# Mutations in a nanobody designed against the HPt domain of RpfC

Target, the HPt domain of the sensory/regulatory protein RpfC from Xanthomonas campestris pv. campestris: GEEFERQFVRQCLDDAQNCVGDIERDGTCSDWEQLRESAHALRGVASNLGLAQVASSGGELMRMADWQLQAEWRLRLSTLREQLKAGKDALDAR

Starting binder, a 119-residue nanobody (VHH): QLQLVESGGGLVQPGGSLRLSCEASGFIFSLAPMYWYRQAPGKQRELVAFIDPGGNTIYADSVKGRFTISRDNAKNTVYLQMNSLRPEDTAIYYCVTADIVDGGQVAYWGKGTPVTVSS

Co-folded model of the target and the binder:
């Protein structure tokens, strides 16, 4: 029912937040292979939520080489946080 | 308040040189990574060069050997020396940093300085 769907969305939002946290951990540890795996998981969860910008950003991270991630991971994380916040606010308003 | 102010852009002929500057304020510059990005008309923003607090640099393949990023921590300024300019380098160039604020990372973008390479 409607309550089940709300719980599913809430769980997916929690999962997306966890993926972003994993990306921060992976970047801090310079574990670029793990960061790409965390981005892959984020893309999947974001797609389930219909958060196209978050999913697109996750996809870009998945395809970045180690040197690109070394330089850009902090900027990309900041963008992801802004996009996820905007997506959460949009879903809450519905 | 964090500010990034770029300067030094302009019109130049192919093969020419320009030096971009970005003056920073409102954060501890010596601890911050600094970036130059560019965005050509109709294209996505792309990384041009990166310099970390320790002075290590990374360049996009398209500019290696032609562009040099540097920083002067005493002046809170990052530079981009652009040599052997090509029409493909035409873009708005942005100074960018990422800093940790209130337990999160925040990206800050300058307003940009336009560079046009044209005969």
């Amino acid at each position: 029912g409607e309550e089940f769907e709300r719980q599913f969305v809430r769980q997916c939002l929690d999962d997306a937040q966890n993926c972003v946290g994993d990306i921060e951990r992976d970047g801090t540890c310079s574990d670029w292979e793990q960061l790409r795996e965390s981005a892959h998981a984020l893309r999947g969860v974001a797609s389930n939520l219909g958060l196209a910008q978050v999913a697109s950003s996750g996809g870009e991270l998945m395809r970045m080489a180690d040197w690109q991630l070394q330089a850009e991971w902090r900027l990309r994380l900041s963008t992801l946080r802004e996009q996820l916040k905007a997506g959460k606010d949009a879903l809450d308003a519905r | 308040q964090l500010q990034l102010v770029e300067s030094g852009g302009g019109l130049v002929q192919p093969g020419g040189s320009l030096r971009l500057s970005c003056e920073a304020s409102g954060f501890i510059f010596s601890l911050a990574p600094m970036y130059w990005y560019r965005q050509a008309p109709g294209k996505q923003r792309e990384l041009v060069a990166f310099i970390d607090p320790g002075g290590n640099t990374i360049y996009a393949d398209s500019v290696k050997g032609r562009f040099t990023i540097s920083r002067d921590n005493a002046k809170n300024t990052v530079y981009l020396q652009m040599n052997s300019l090509r029409p493909e380098d035409t873009a708005i160039y942005y100074c960018v940093t990422a800093d940790i604020v209130d337990g999160g990372q925040v990206a800050y973008w300058g307003k940009g300085t336009p560079v046009t390479v044209s005969s």

The site was a helical surface comprising target residues E60, W67, Q70, A71, E72, R74, L75, S78, T79 and R81. All structures and binding outcomes were computational estimates, and none was measured. Residues were numbered sequentially along each chain, not by an antibody scheme. Each mutant was built on and compared with the best design so far, termed the reference. The initial reference was the starting binder, which could not be placed on the target with confidence.

Mutant 1. With T to M at position 97 and Q to K at position 105, the predicted affinity moved downward. These CDR3 mutations replaced a small polar side chain with a longer nonpolar one and added a positive charge. Neither design had a reliable pose, so contacts could not explain the loss.

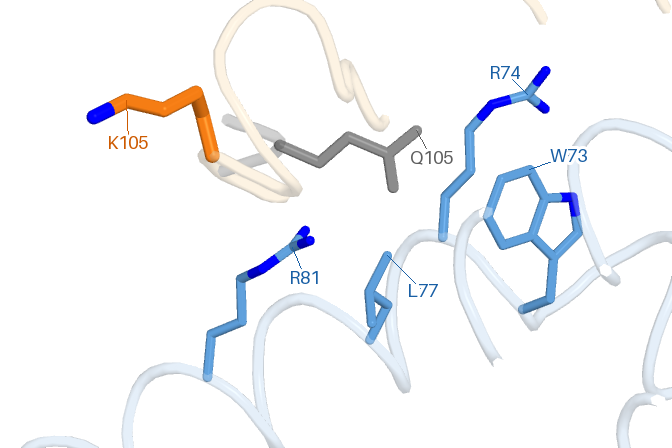
Q to K at binder position 105 (old side chain gray, new orange), with target W73, R74, L77 and R81 in blue. Throughout, dashed lines are the polar contacts of just the one model drawn; some don't hold up in repeat predictions, and the text doesn't count them.

Mutant 2. Put simply, I to L at position 100 and Q to D at position 105 were predicted to make the binder stick about as before. The pair exchanged hydrophobic isomers and added a negative charge in CDR3. The binder's placement remained uncertain, and neither mutation was retained.

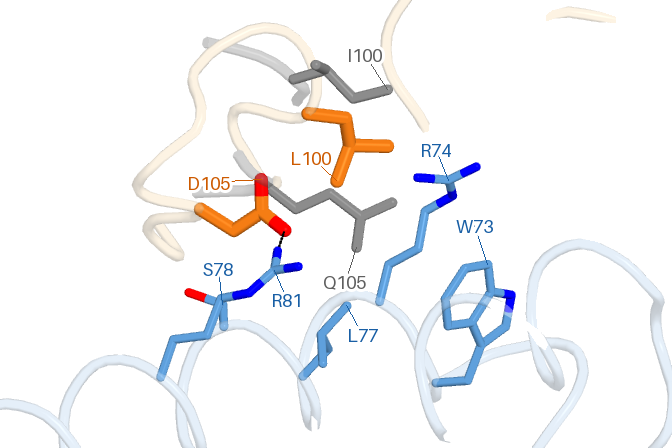
Q to D at binder position 105 and I to L at 100, with target W73, R74, L77, S78 and R81.

Mutant 3. Given I to Q at position 58, the model expected diminished binding. A branched hydrocarbon in CDR2 became a polar amide. Loss of nonpolar surface may have mattered, although no dependable contacts were available to support this.

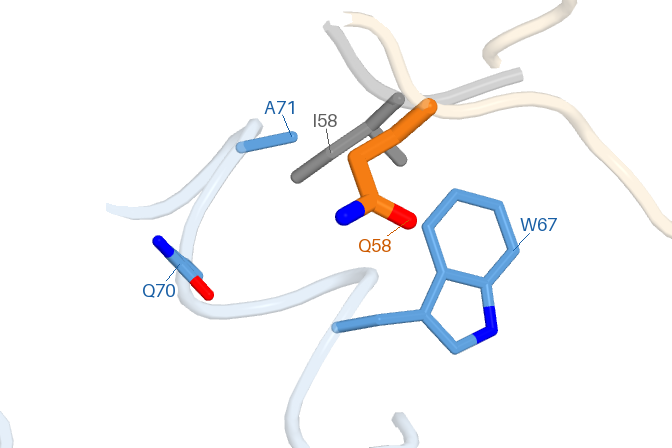
I to Q at binder position 58, with target W67, Q70 and A71.

Mutant 4. For the mutant carrying F to L at position 50, computed affinity decreased. Leucine kept this CDR2 position hydrophobic, which suggested that the size or flat shape of the ring was useful. The binding geometry was unresolved in both designs.

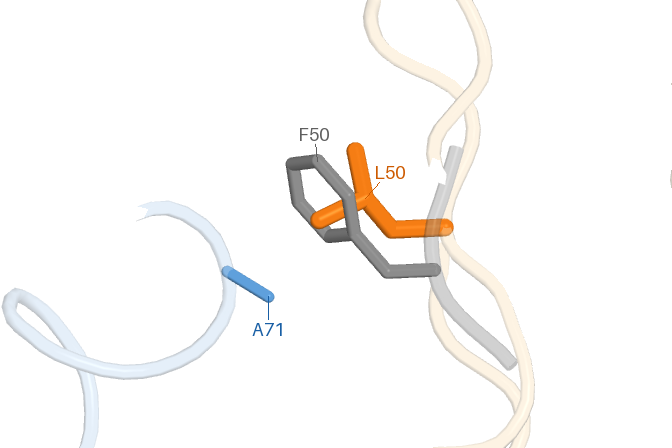
F to L at binder position 50, with target A71.

Mutant 5. With I to Y at position 58 and V to N at position 106, the modelled affinity moved downward. Branched aliphatic residues gave way to a phenol in CDR2 and an amide in CDR3. No trustworthy pose emerged, and the two effects could not be separated.

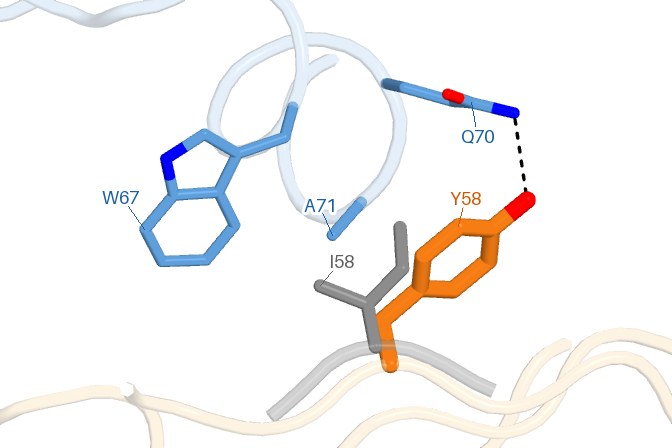
I to Y at binder position 58, with target W67, Q70 and A71.

Mutant 6. A to S at position 107 was predicted to make the binder stick less tightly. The mutation added only a hydroxyl near the end of CDR3, and the uncertain structures did not reveal why this was unfavorable.

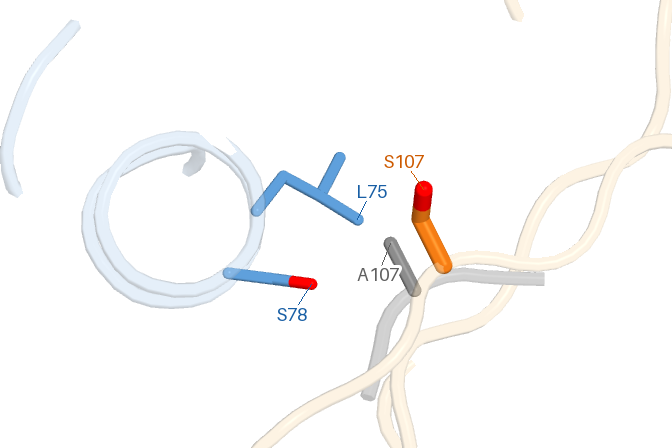
A to S at binder position 107, with target L75 and S78.

Mutant 7. Given Y to V at position 35 and F to H at position 50, weaker binding was expected. CDR1 lost an aromatic ring, while CDR2 received a smaller, more polar one. Contacts could not be assigned, but as in mutant 4, the decline accompanied removal of binder F50.

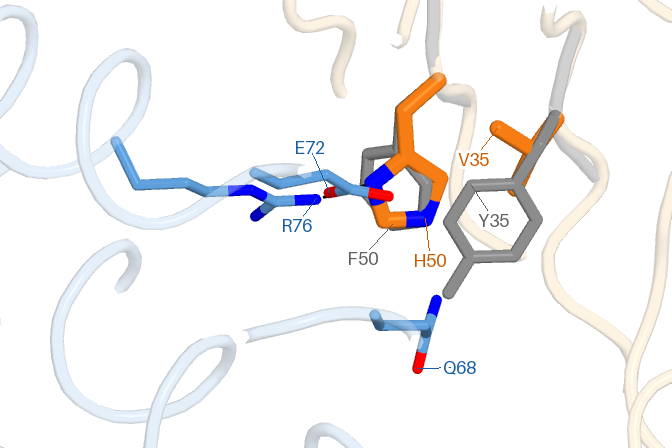
Y to V at binder position 35 and F to H at 50, with the old binder overlaid on the new pose and target Q68, E72 and R76 drawn.

Mutant 8. For I to W at position 58 combined with V to W at position 96, predicted affinity decreased. Bulky indoles in CDR2 and at the base of CDR3 may have been hard to accommodate, though the pose was too doubtful to establish this.

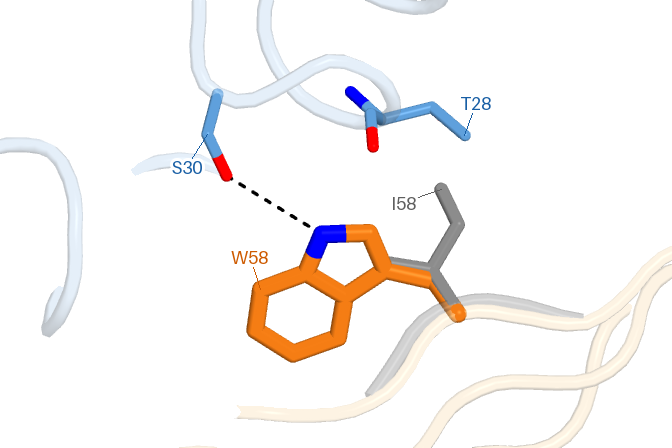
I to W at binder position 58, with the old binder overlaid on the new pose and target T28 and S30 drawn.

Mutant 9. With Y to P at position 59 and V to L at position 106, the computed affinity hardly moved. Proline restricted the CDR2 backbone, and leucine lengthened a CDR3 side chain. Because neither design had a settled orientation, this said little about tolerance at a formed interface.

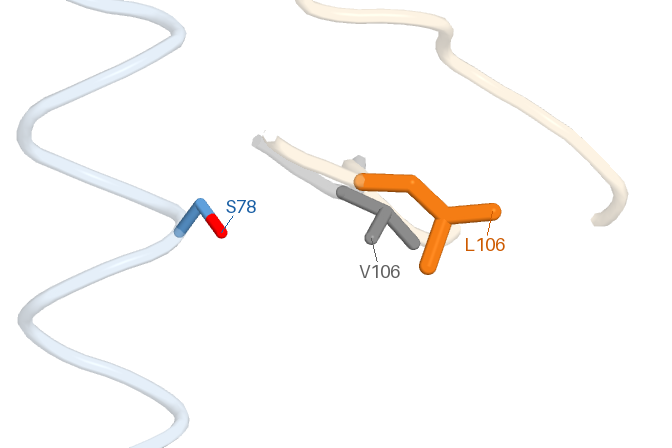
V to L at binder position 106, with target S78.

Mutant 10. Put simply, Q to D at position 105 left the binder sticking much as before in the prediction. As in mutant 2, the added CDR3 carboxylate did not yield a well-defined complex. The starting binder remained the reference.

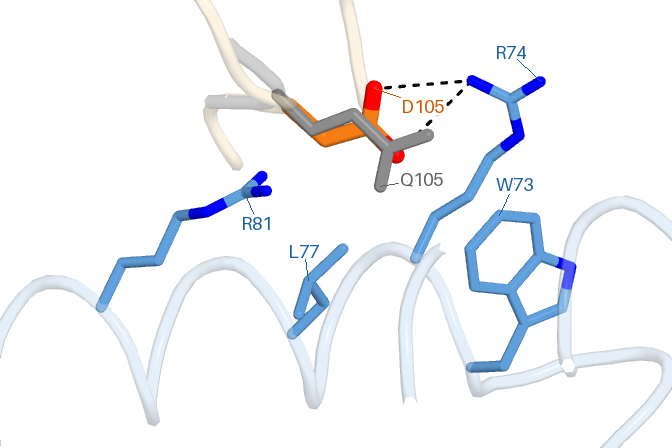
Q to D at binder position 105, with target W73, R74, L77 and R81.

Mutant 11. Given G to Y at position 104 and Q to D at position 105, the model expected improved binding. The complex was now well defined: binder Y104 lay against target R81, and binder D105 packed against target R74 and formed a salt bridge with it. Aspartate alone had been neutral, so the gain appeared to require the mutation at 104, perhaps acting together with D105. Tyrosine offered a packing surface that glycine lacked and may also have stiffened CDR3. This mutant became the reference.

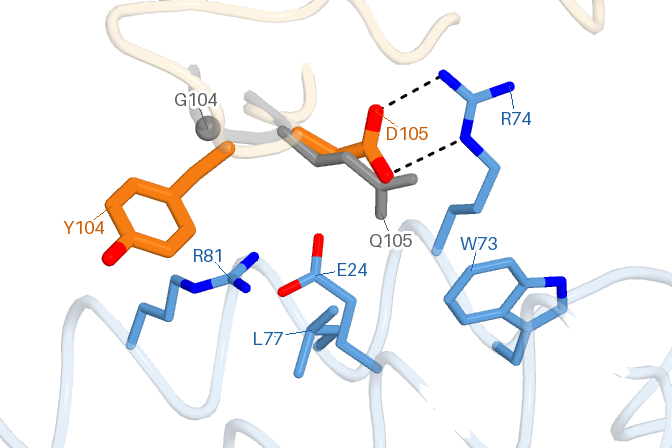
Q to D at binder position 105 and G to Y at 104, with target E24, W73, R74, L77 and R81.

Mutant 12. For N to K at position 56, D to Q at position 99 and Y to R at position 104, predicted affinity was roughly maintained. Binder K56 in CDR2 grazed target Q70, and position 99 had no stable contact before or after. Binder R104 still rested against target R81 despite their like charges. Elsewhere, binder Q44 gained a hydrogen bond to target E60, and binder L47 and A107 gained packing with target W67 and L75, respectively. Packing was lost between binder P33 and target R74, and between binder Y37 and V96 and target L75. These changes may have offset one another, and the reference was kept.

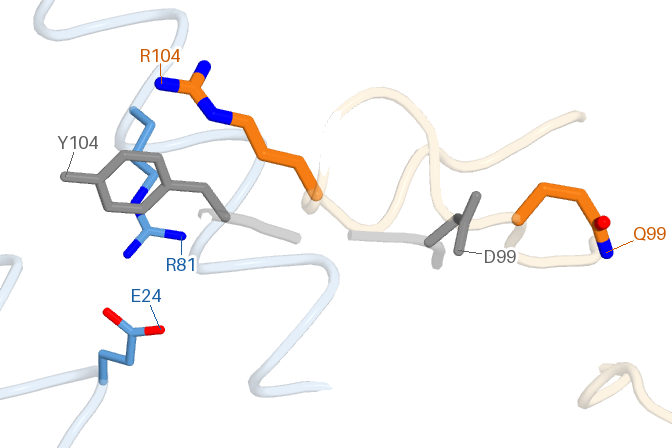
Y to R at binder position 104 and D to Q at 99, with target E24 and R81.

Mutant 13. With L to E at position 31 and A to N at position 107, the modelled affinity moved downward. Binder L31 in CDR1 had made no persistent contact, and A107 had only brushed target L75 and S78. The mutant could no longer be placed reliably, a loss that those sparse contacts did not explain.

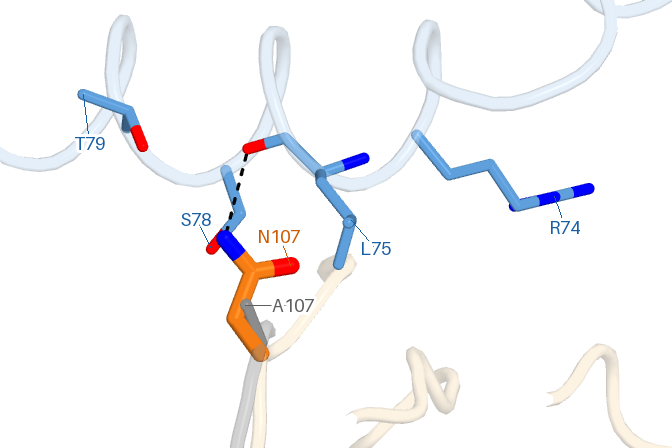
A to N at binder position 107, with target R74, L75, S78 and T79.

Mutant 14. A to Q at position 107 was predicted to make the binder stick more tightly. Whereas alanine had scarcely reached target L75 and S78, glutamine formed hydrogen bonds to target T79 and the backbone of target L75. Reach probably mattered as well as polarity, since the shorter serine and asparagine had appeared in poorer mutants, albeit on an earlier reference or beside another mutation. Q107 was carried forward.

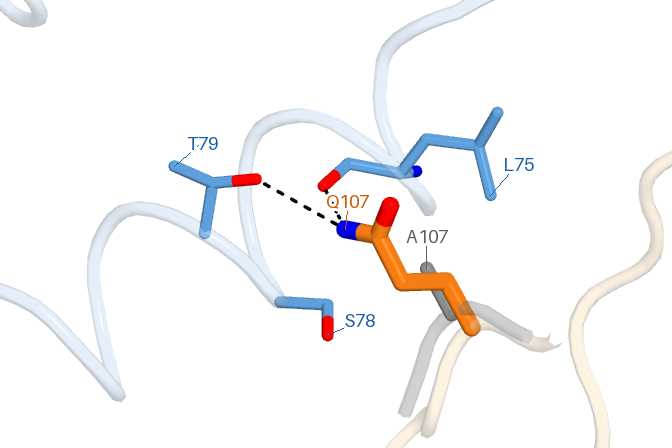
A to Q at binder position 107, with target L75, S78 and T79.

Mutant 15. Given I to T at position 28, A to L at position 98 and D to N at position 99, the model expected greatly improved binding. Binder A98 in CDR3 had made only glancing contact with target R74 and L75, whereas leucine packed against both. Binder Q107 also gained packing with target L75. Positions 28 and 99 had no lasting target contact in either design. Better filling of a nonpolar gap by leucine was the simplest explanation, but no mutant isolated it, and the other mutations could have acted indirectly. All three entered the reference.

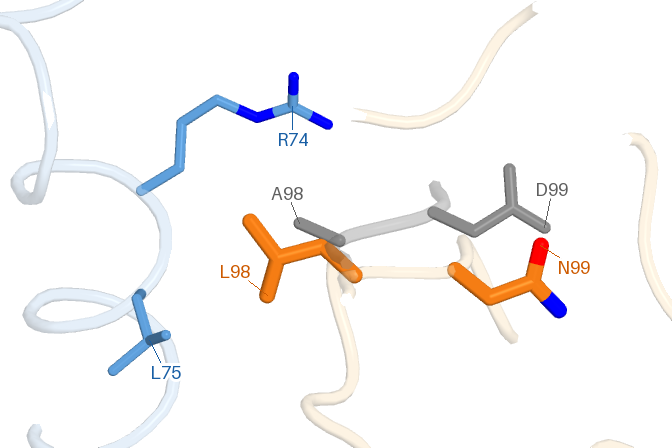
A to L at binder position 98 and D to N at 99, with target R74 and L75.

Mutant 16. For Y to R at position 35 with Y to Q at position 104, computed affinity decreased. Binder R35 kept the hydrogen bond to the backbone of target A71 but lost the tyrosine's packing against target L75. Binder Q104 stayed against target R81 and added a hydrogen bond to it, while binder Y37 and A60 gained packing with target E72 and W67, respectively. Reduced coverage of L75 was thus a plausible cause, although neither mutation was tested alone.

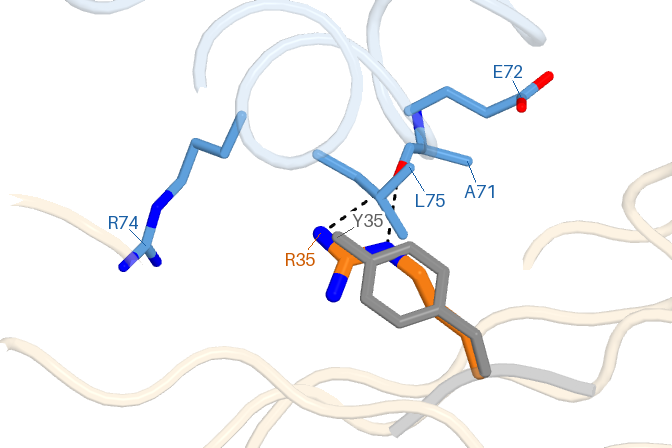
Y to R at binder position 35, with target A71, E72, R74 and L75.

Mutant 17. With I to Q at position 58, L to W at position 98 and D to Q at position 105, the predicted affinity moved sharply downward. The binder shifted on the target. Binder I58 had covered target W67, Q70 and A71, but glutamine retained only W67, and binder W98 met target Q70 instead of R74 and L75. Position 105 exchanged its salt bridge to target R74 and backbone hydrogen bond to target S78 for hydrogen bonds with target Q70, W73 and R74. Binder Y35 and Y37 both left target L75, and Y35 lost its bond to the backbone of target A71. New packing of binder Y35, Y37 and L47 against target A71, E72 and W67, respectively, apparently did not compensate.

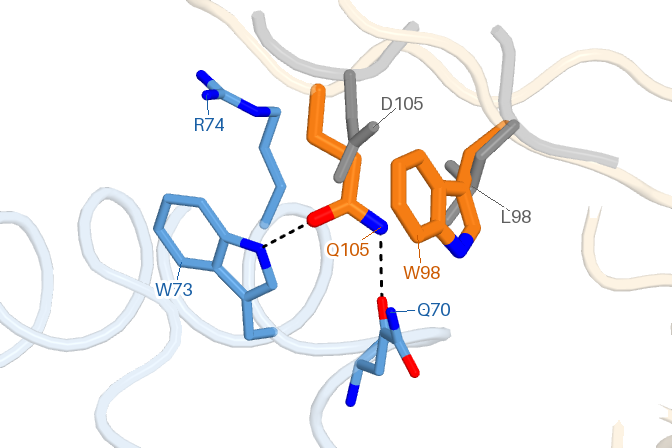
D to Q at binder position 105 and L to W at 98, with the old binder overlaid on the new pose and target Q70, W73 and R74 drawn.

Mutant 18. Put simply, P to D at position 33 and Y to D at position 104 were predicted to leave the binder sticking about as tightly as before. Binder D33 in CDR1 turned a marginal contact with target R74 into a salt bridge. Binder D104 kept the packing against target R81 and added a salt bridge to it. The cost of desolvating carboxylates, or of losing the rings, may have cancelled any benefit. The reference was unchanged.

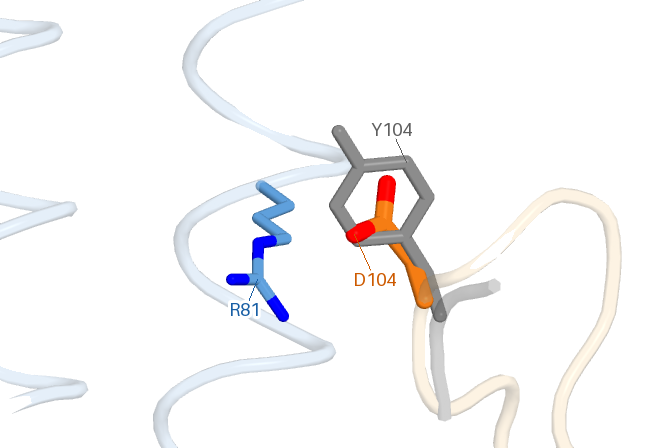
Y to D at binder position 104, with target R81.

The best design overall was mutant 15, whose predicted binding was far better than that of the start. It carried I to T at position 28, A to L at 98, D to N at 99, G to Y at 104, Q to D at 105 and A to Q at 107, and its interface was modelled with confidence.

Final sequence: QLQLVESGGGLVQPGGSLRLSCEASGFTFSLAPMYWYRQAPGKQRELVAFIDPGGNTIYADSVKGRFTISRDNAKNTVYLQMNSLRPEDTAIYYCVTLNIVDGYDVQYWGKGTPVTVSS

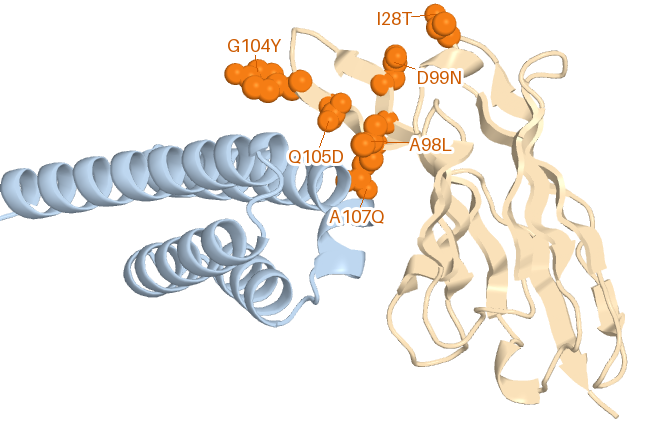
The final complex, with the target pale blue, the binder pale orange and side chains differing from the start as orange spheres.

Taken together, the predictions favored a binder that surrounded target L75 and engaged the nearby arginines. In CDR3, this meant a medium-sized aliphatic residue at 98 against target R74 and L75, a carboxylate at 105 paired with target R74, and an amide at 107 long enough to reach target T79 and the L75 backbone. Position 104 called for a side chain able to lie against target R81. Tyrosine served, as did arginine and aspartate in combined mutants, so its charge seemed secondary.

Outside CDR3, the favored design kept binder Y35 and Y37 against target L75, with hydrogen bonds to the target A71 backbone and E72, respectively. Hydrophobic binder residues completed the interface: L47 against target E72, F50 against target A71, and I58 across target W67, Q70 and A71. The predictions disfavored the tested replacements of binder F50 and I58, and short polar residues at 107. On the evidence of combined mutations only, they also disfavored removing binder Y35 or pairing tryptophan at 98 with loss of D105. Additional salt bridges did not ensure tighter predicted binding.